# Swapping side chains on a minibinder for a DUF4352 protein

The target is a DUF4352 domain-containing protein from an uncultured Acetatifactor species, possibly a single domain of it: MKIPRSYEEPQEETKDKYHVGDTWENKTLRMTYTSCYEFTEYNQYNAPADGNKIICAEFEFENIGSSDTTVMYTDFHGYADGYEVNQSYAPDGTGMDFSVKMSAGRKGTGKVAFEVPEGAQEIEIEFSPNFWTSENVIFVYE

The starting binder has 65 residues and three helices: DERELFRRIQAILNRILRKLKRKGLYDLASIVLEIFHEYVRRAVEGDPKALEELYEIFKAIDEAV

A model of the two together, with the target as the first chain:
Amino acid sequence: MKIPRSYEEPQEETKDKYHVGDTWENKTLRMTYTSCYEFTEYNQYNAPADGNKIICAEFEFENIGSSDTTVMYTDFHGYADGYEVNQSYAPDGTGMDFSVKMSAGRKGTGKVAFEVPEGAQEIEIEFSPNFWTSENVIFVYE
Amino acid sequence: DERELFRRIQAILNRILRKLKRKGLYDLASIVLEIFHEYVRRAVEGDPKALEELYEIFKAIDEAV
């Protein structure tokens, strides 16, 4: 007869939604969702189409692993009410300078921008740290 | 028109960066982004040739990678 154990399986929820101020991490990367806001000071290249607006989200990163890691804006995808939306170029250029290479223990920051319908009710930003896996993180724009 | 040219530049940039990332060439990806930001800054400041020059540079990079 086998003696039962107090724990039987490691189980975890993998798709929590994150809000401004929250931190997510895996074995190699820590991310803090630092701010989000609507951007309204357009230039001739990033003005949204009529009926749309530009939203921005900002993050801090820390390499908590033992080897180099890189986060790029192409690792992010935006959704408005379940439909994927296009990334936008932020007028100050910081939204698309987001290629942050970090050696072990180093930190970085990044900003992404998306064009969404003005009436969108649920806007989400999805981060995919590695295209080899299905490890996706959802950040809520609010 | 200049907005359509910018959109085409962004599409090529995204394609270049994805290729470079898949090859593990992150230093080159950072250099490509530095080029993008410099030329866009020139365009925003009124340089009428900046986007056309950037488009040709990115077409060449895209063909090479």

The target site includes the aromatic loop residues Y45, Y89 and F98, a stretch running from T70 to D75, and the positively charged K101 on a strand. The binder meets it mainly with helices 1 and 2. All structures and changes in binding described here are computational predictions, with nothing measured. Each design applies its swaps to the running best, which at first is the starting binder.

## F36M

On helix 2, F36 rests against target Y89, so what happens when methionine replaces the ring? The calculation sees little difference, and the swap is not kept. M36 still meets Y89, which suggests that a flexible nonpolar chain can do the same job.

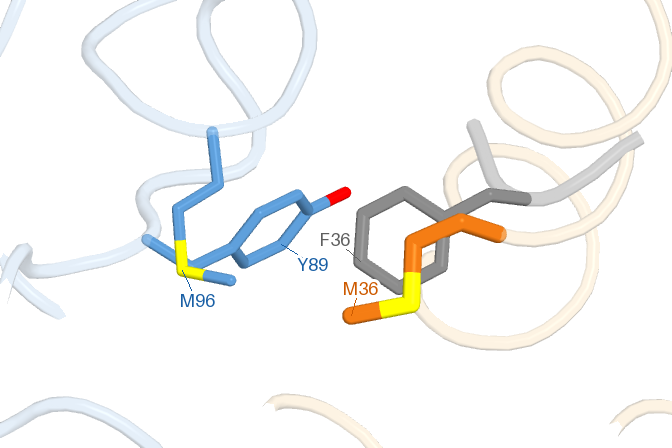
F36M beside target Y89 and M96, with the old side chain gray, the new one orange and the target's residues blue. These views use one predicted model apiece and draw its polar contacts as dashes; the discussion ignores those that don't recur across predictions.

## A29W

A29 on helix 2 only grazes target M72. How does tryptophan fare here? It underperforms in silico and is dropped. W29 reaches target M72, Y73 and S99, but binder L17 loses M72, so the bulky ring may disrupt existing packing.

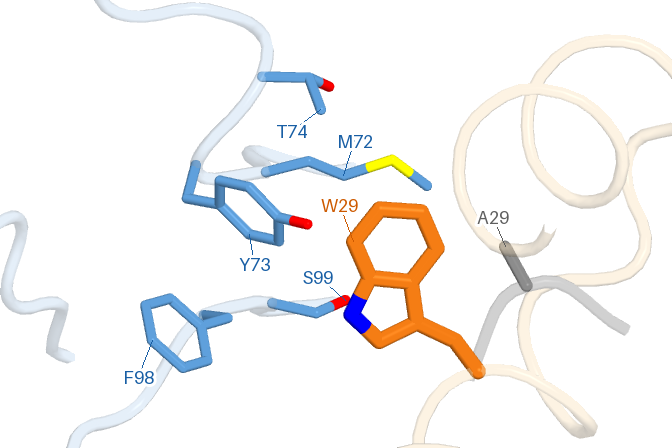
A29W among target M72, Y73, T74, F98 and S99.

## Q10F + V44L

Q10 on helix 1 brushes target Y89 and M96, while V44 on helix 2 leans on target Y45. What do larger, nonpolar residues do? The calculation favors the pair, which becomes the running best. F10 lies against target Y73, Q87, S88 and Y89, and L44 adds target N43. Binder L33 and H37 also gain packing. More buried surface is a likely reason, though neither swap can be credited alone.

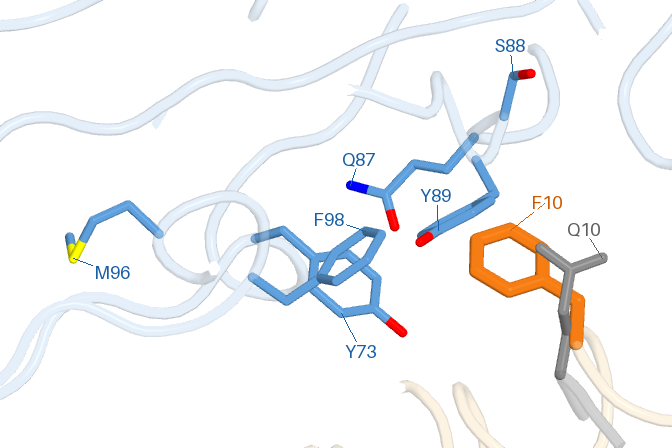
Q10F with target Y73, Q87, S88, Y89, M96 and F98.

## L13F

L13 on helix 1 is just within reach of target Y73. Does an aromatic ring suit this spot? The design is disfavored by the calculation, so leucine stays. F13 does pack against Y73, and binder F36 gains target F98, while binder H37 loses target Y89. These mixed changes leave the cause unclear.

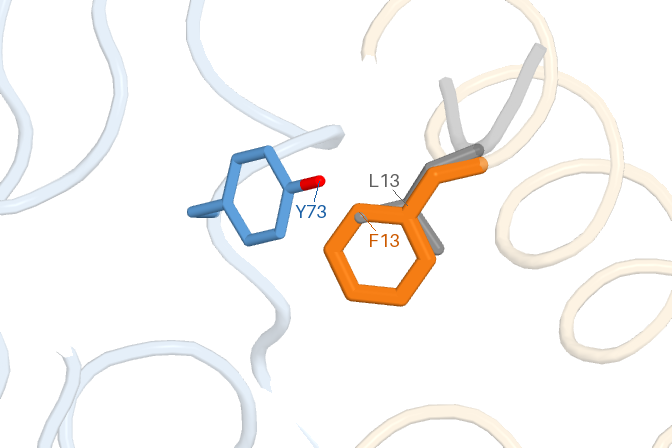
L13F next to target Y73.

## R18I + H37N

R18 on helix 1 touches target T74, and H37 on helix 2 sits against target Y89 and F98. What if both change? The design comes out level with the running best, and neither swap is kept. I18 holds T74, whereas N37 nearly lets go of both rings, hinting that this histidine packing matters little at this stage.

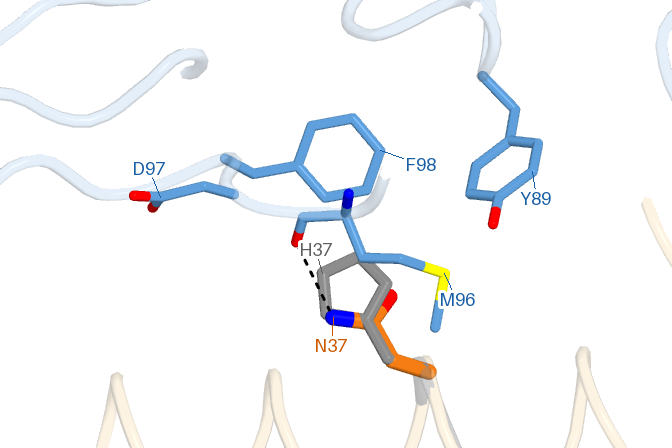
H37N near target Y89, M96, D97 and F98.

## E2K

E2 on helix 1 packs against target Y45 and hydrogen bonds to it. Does reversing the charge matter? Predicted binding hardly moves, and E2 stays. K2 retains the packing without the bond, while binder H37 and L44 each shed some contact. The bond probably contributes little.

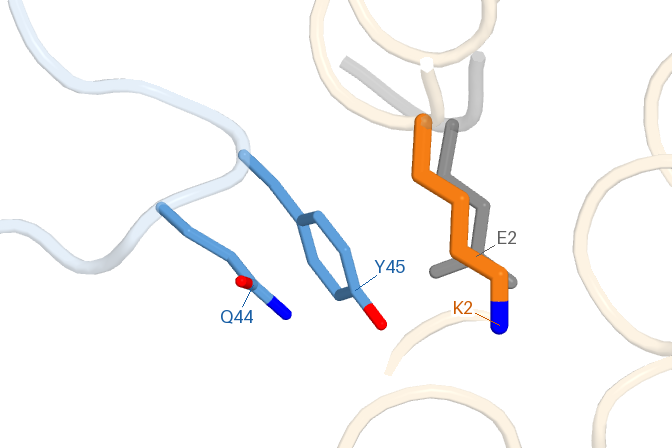
E2K beside target Q44 and Y45.

## N14L + S30D

N14 on helix 1 touches and hydrogen bonds to target Y73, and S30 on helix 2 skims target S99. How do leucine and aspartate compare? Together they outperform the running best in silico and are carried forward. L14 contacts target Y73, T74 and Q87, and D30 forms a salt bridge with target K101. Binder F10 and F36 gain target F98, although F10 and L17 give up other contacts. Nonpolar burial, charge pairing or both could be responsible.

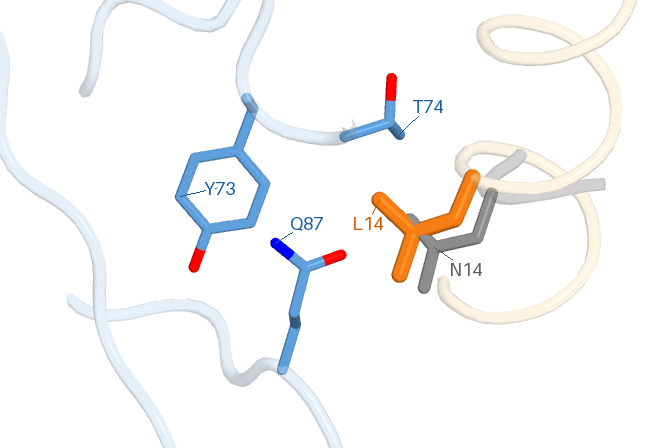
N14L with target Y73, T74 and Q87.

## R18A

What happens when R18, lying against target T74, is trimmed to alanine? The calculation is essentially indifferent, and arginine remains. A18 scarcely reaches T74, so that contact appears dispensable.

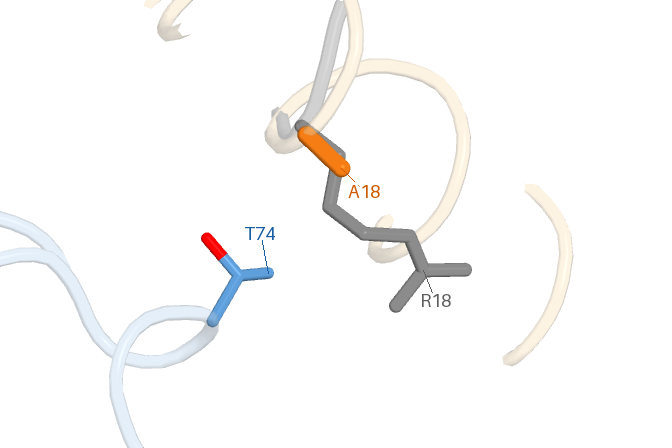
R18A next to target T74.

## L33G

L33 on helix 2 presses on target F98. What follows from removing its side chain? The swap is favored by the calculation and joins the running best. G33 has little contact with F98, and binder L14 loses target Q87. However, binder D30 now hydrogen bonds to target S99, and binder H37 meets target Y89 and bonds to the backbone of target M96. Glycine usually destabilizes a helix, but here it may let helix 2 settle closer.

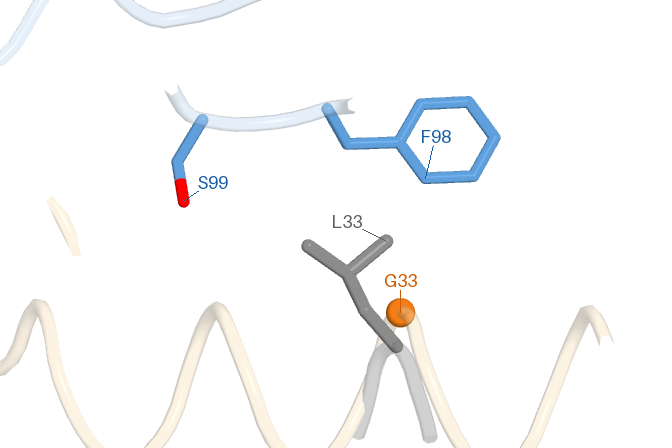
L33G beside target F98 and S99.

## L44Y

L44 contacts target N43 and Y45. How does tyrosine do in its place? It outperforms leucine in silico, giving a new running best. Y44 has the same partners, while binder R3 gains target A47, binder F6 gains target N46, and binder A43 stops packing against Y45. The broader ring may seat the binder better along this loop.

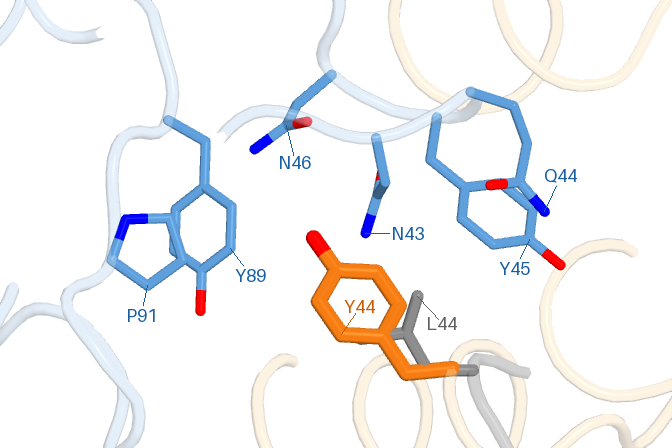
L44Y among target N43, Q44, Y45, N46, Y89 and P91.

## R22Q

R22 on helix 1 lies against target F131. Does its charge count? Glutamine performs about equally in silico and is not adopted. Q22 also touches F131, so the contact seems to need no positive charge.

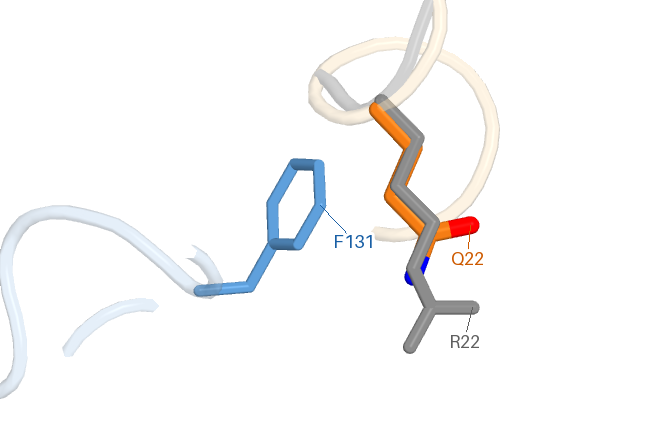
R22Q next to target F131.

## L14P + Y44L

L14 covers target Y73 and T74, and Y44 meets target N43 and Y45. What comes of proline at 14 with a return to leucine at 44? The calculation strongly disfavors this design, and it is discarded. L44 keeps both partners, but P14 almost loses its own, and binder K21 no longer bonds to the backbone of target P129. Proline lacks a backbone amide hydrogen and probably distorts helix 1, while Y44L undoes an earlier gain.

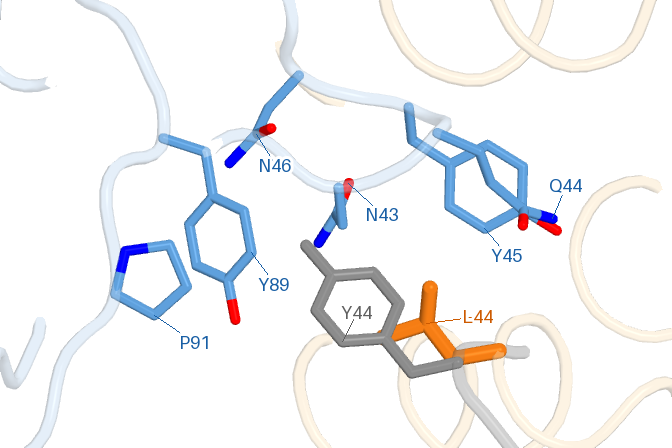
Y44L with target N43, Q44, Y45, N46, Y89 and P91.

## K21H

K21 on helix 1 touches target M72, forms a salt bridge with target D75 and bonds to the backbone of target P129. Can histidine stand in? The computed result is about the same, and lysine stays. H21 keeps M72 and hydrogen bonds to D75, which may make up for what it loses.

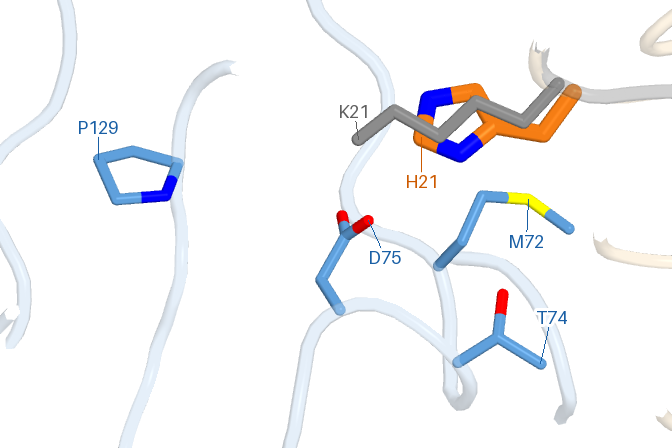
K21H among target M72, T74, D75 and P129.

## L17W + K21N

L17 on helix 1 nestles against target M72 and F98, a turn from where K21 meets target M72, D75 and P129. What if the first grows and the second shrinks? The pair underperforms in silico and is left behind. W17 adds target T74, and N21 hydrogen bonds to T74 and D75, but binder L13 loses F98 and binder L14 loses T74. Tryptophan may crowd its neighbors, though losing the lysine could also contribute.

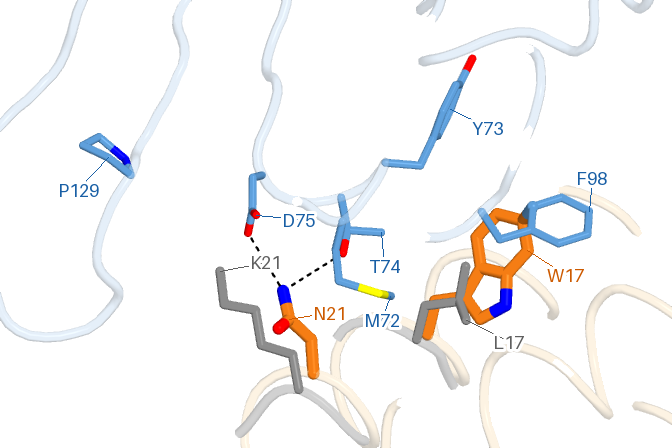
L17W and K21N with target M72, Y73, T74, D75, F98 and P129.

## L13Q + L14A

L13 now rests on target F98, and L14 on target Y73 and T74. How does a polar residue at 13 combine with a small one at 14? The design underperforms by a wide margin in silico, so both leucines stay. Q13 keeps F98 and hydrogen bonds to Y73, while A14 retains only Y73. Binder K21 and Y26 lose contacts too. The new bond probably cannot repay the nonpolar surface the pair removes.

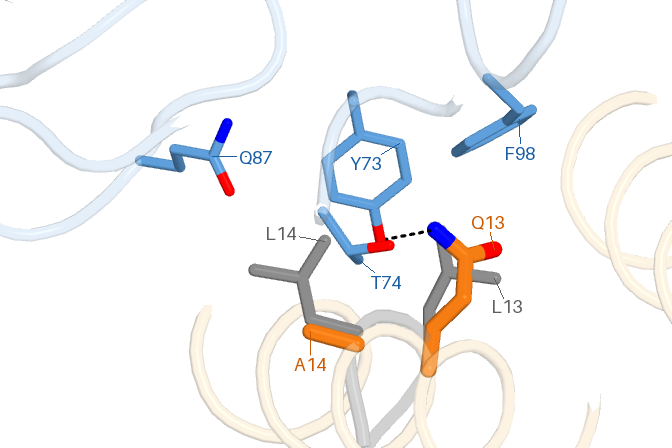
L13Q and L14A near target Y73, T74, Q87 and F98.

## F36E

F36 now contacts both Y89 and F98 on the target. What does glutamate do there? It is disfavored by the calculation and set aside. E36 touches both rings and even hydrogen bonds to Y89. Since methionine is tolerated in the starting binder, the likely cost is stripping water from a charge in a nonpolar spot.

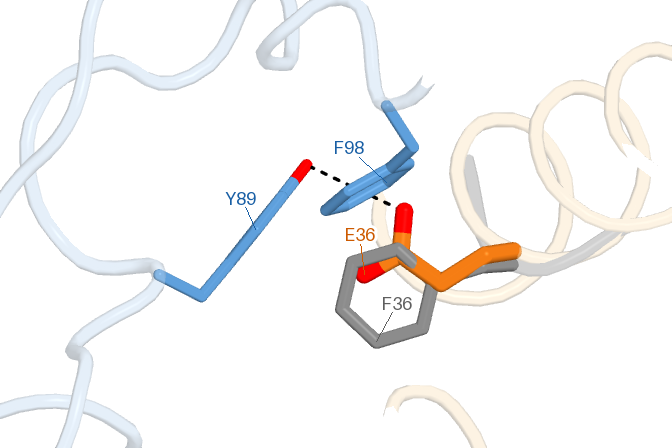
F36E beside target Y89 and F98.

## L17A + Y26W

L17 sits against target M72 and F98, and Y26 on helix 2 against target T70 and M72. What if bulk shifts from 17 to 26? Predicted binding falls sharply, and the running best stands. W26 keeps the same partners, whereas A17 loses F98 and only brushes M72 and T74 on the target. A cavity at 17 is a plausible cause, but neither swap is tested alone.

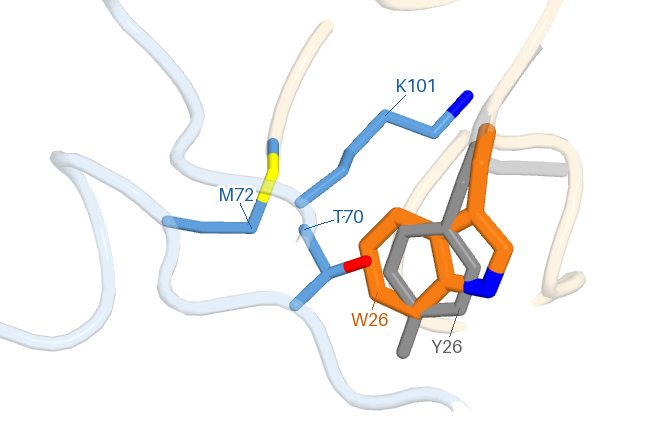
Y26W with target T70, M72 and K101.

## E2M

E2 still leans on target Y45, now without a hydrogen bond. Does a nonpolar chain change anything? The calculation finds a near tie, and the swap is not kept. M2 touches Y45 as glutamate and lysine do, suggesting that various long chains serve.

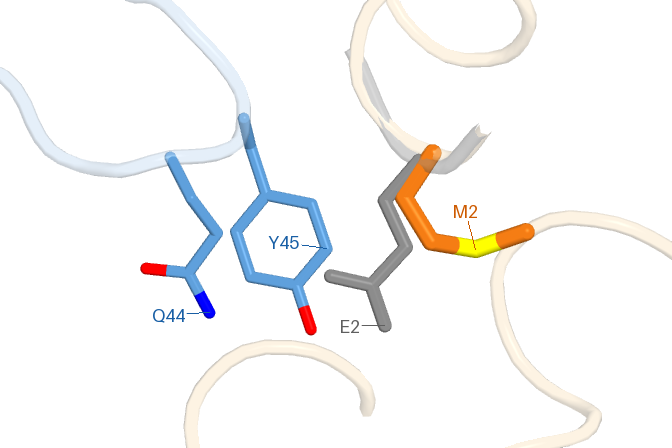
E2M beside target Q44 and Y45.

## D27Q

D27 on helix 2 forms a salt bridge with target K101. What happens with a neutral amide instead? Predicted binding holds steady, and D27 remains. Q27 hardly reaches K101, but binder D30 keeps its own salt bridge and adds packing there, perhaps making a second acid redundant.

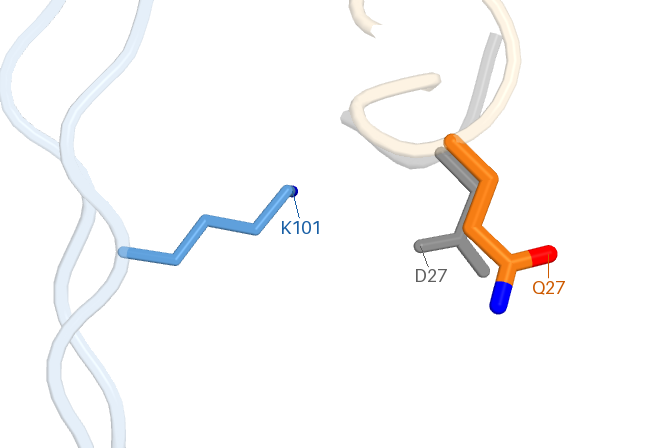
D27Q next to target K101.

## Q10F + N14L + S30D + L33G + V44Y

The overall best far outperforms the starting binder in silico, and its interface is predicted with confidence: DERELFRRIFAILLRILRKLKRKGLYDLADIVGEIFHEYVRRAYEGDPKALEELYEIFKAIDEAV

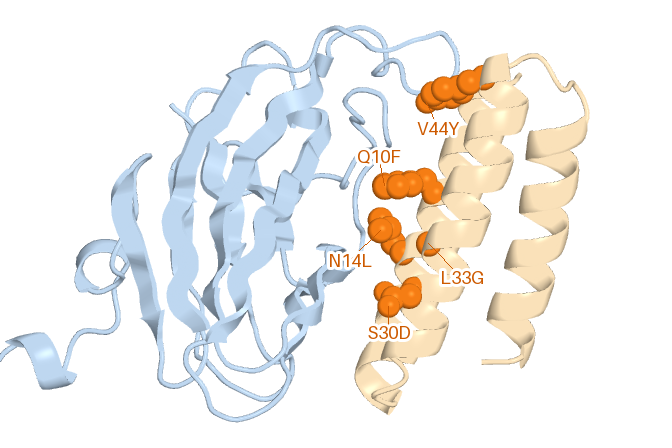
The whole final complex, with the target pale blue, the binder pale orange and the side chains that differ from the start as orange spheres.

## What this target wants from a binder

The predictions favor a nonpolar face on helix 1. Binder F10 lies on target Y89 and F98, and leucines at 13, 14 and 17 together cover target M72, Y73, T74 and F98. Much of this evidence comes from paired swaps, so individual shares remain uncertain.

On helix 2, they favor glycine over leucine at 33, a nonpolar side chain at 36, and tyrosine at 44 against target N43 and Y45. Aspartate at 30, favored together with L14, supplies a partner for target K101. Lysine or histidine at 21 suits target D75, while binder positions 2, 18, 22 and 27 tolerate the swaps tried.

The calculation argues against large rings at 13 and 29 and a negative charge at 36. The paired swaps also caution against proline or alanine at 14, glutamine at 13, and either alanine or tryptophan at 17. Extra contacts alone are a poor guide, since the predictions seem to favor side chains that fit the target while leaving their neighbors room to do the same.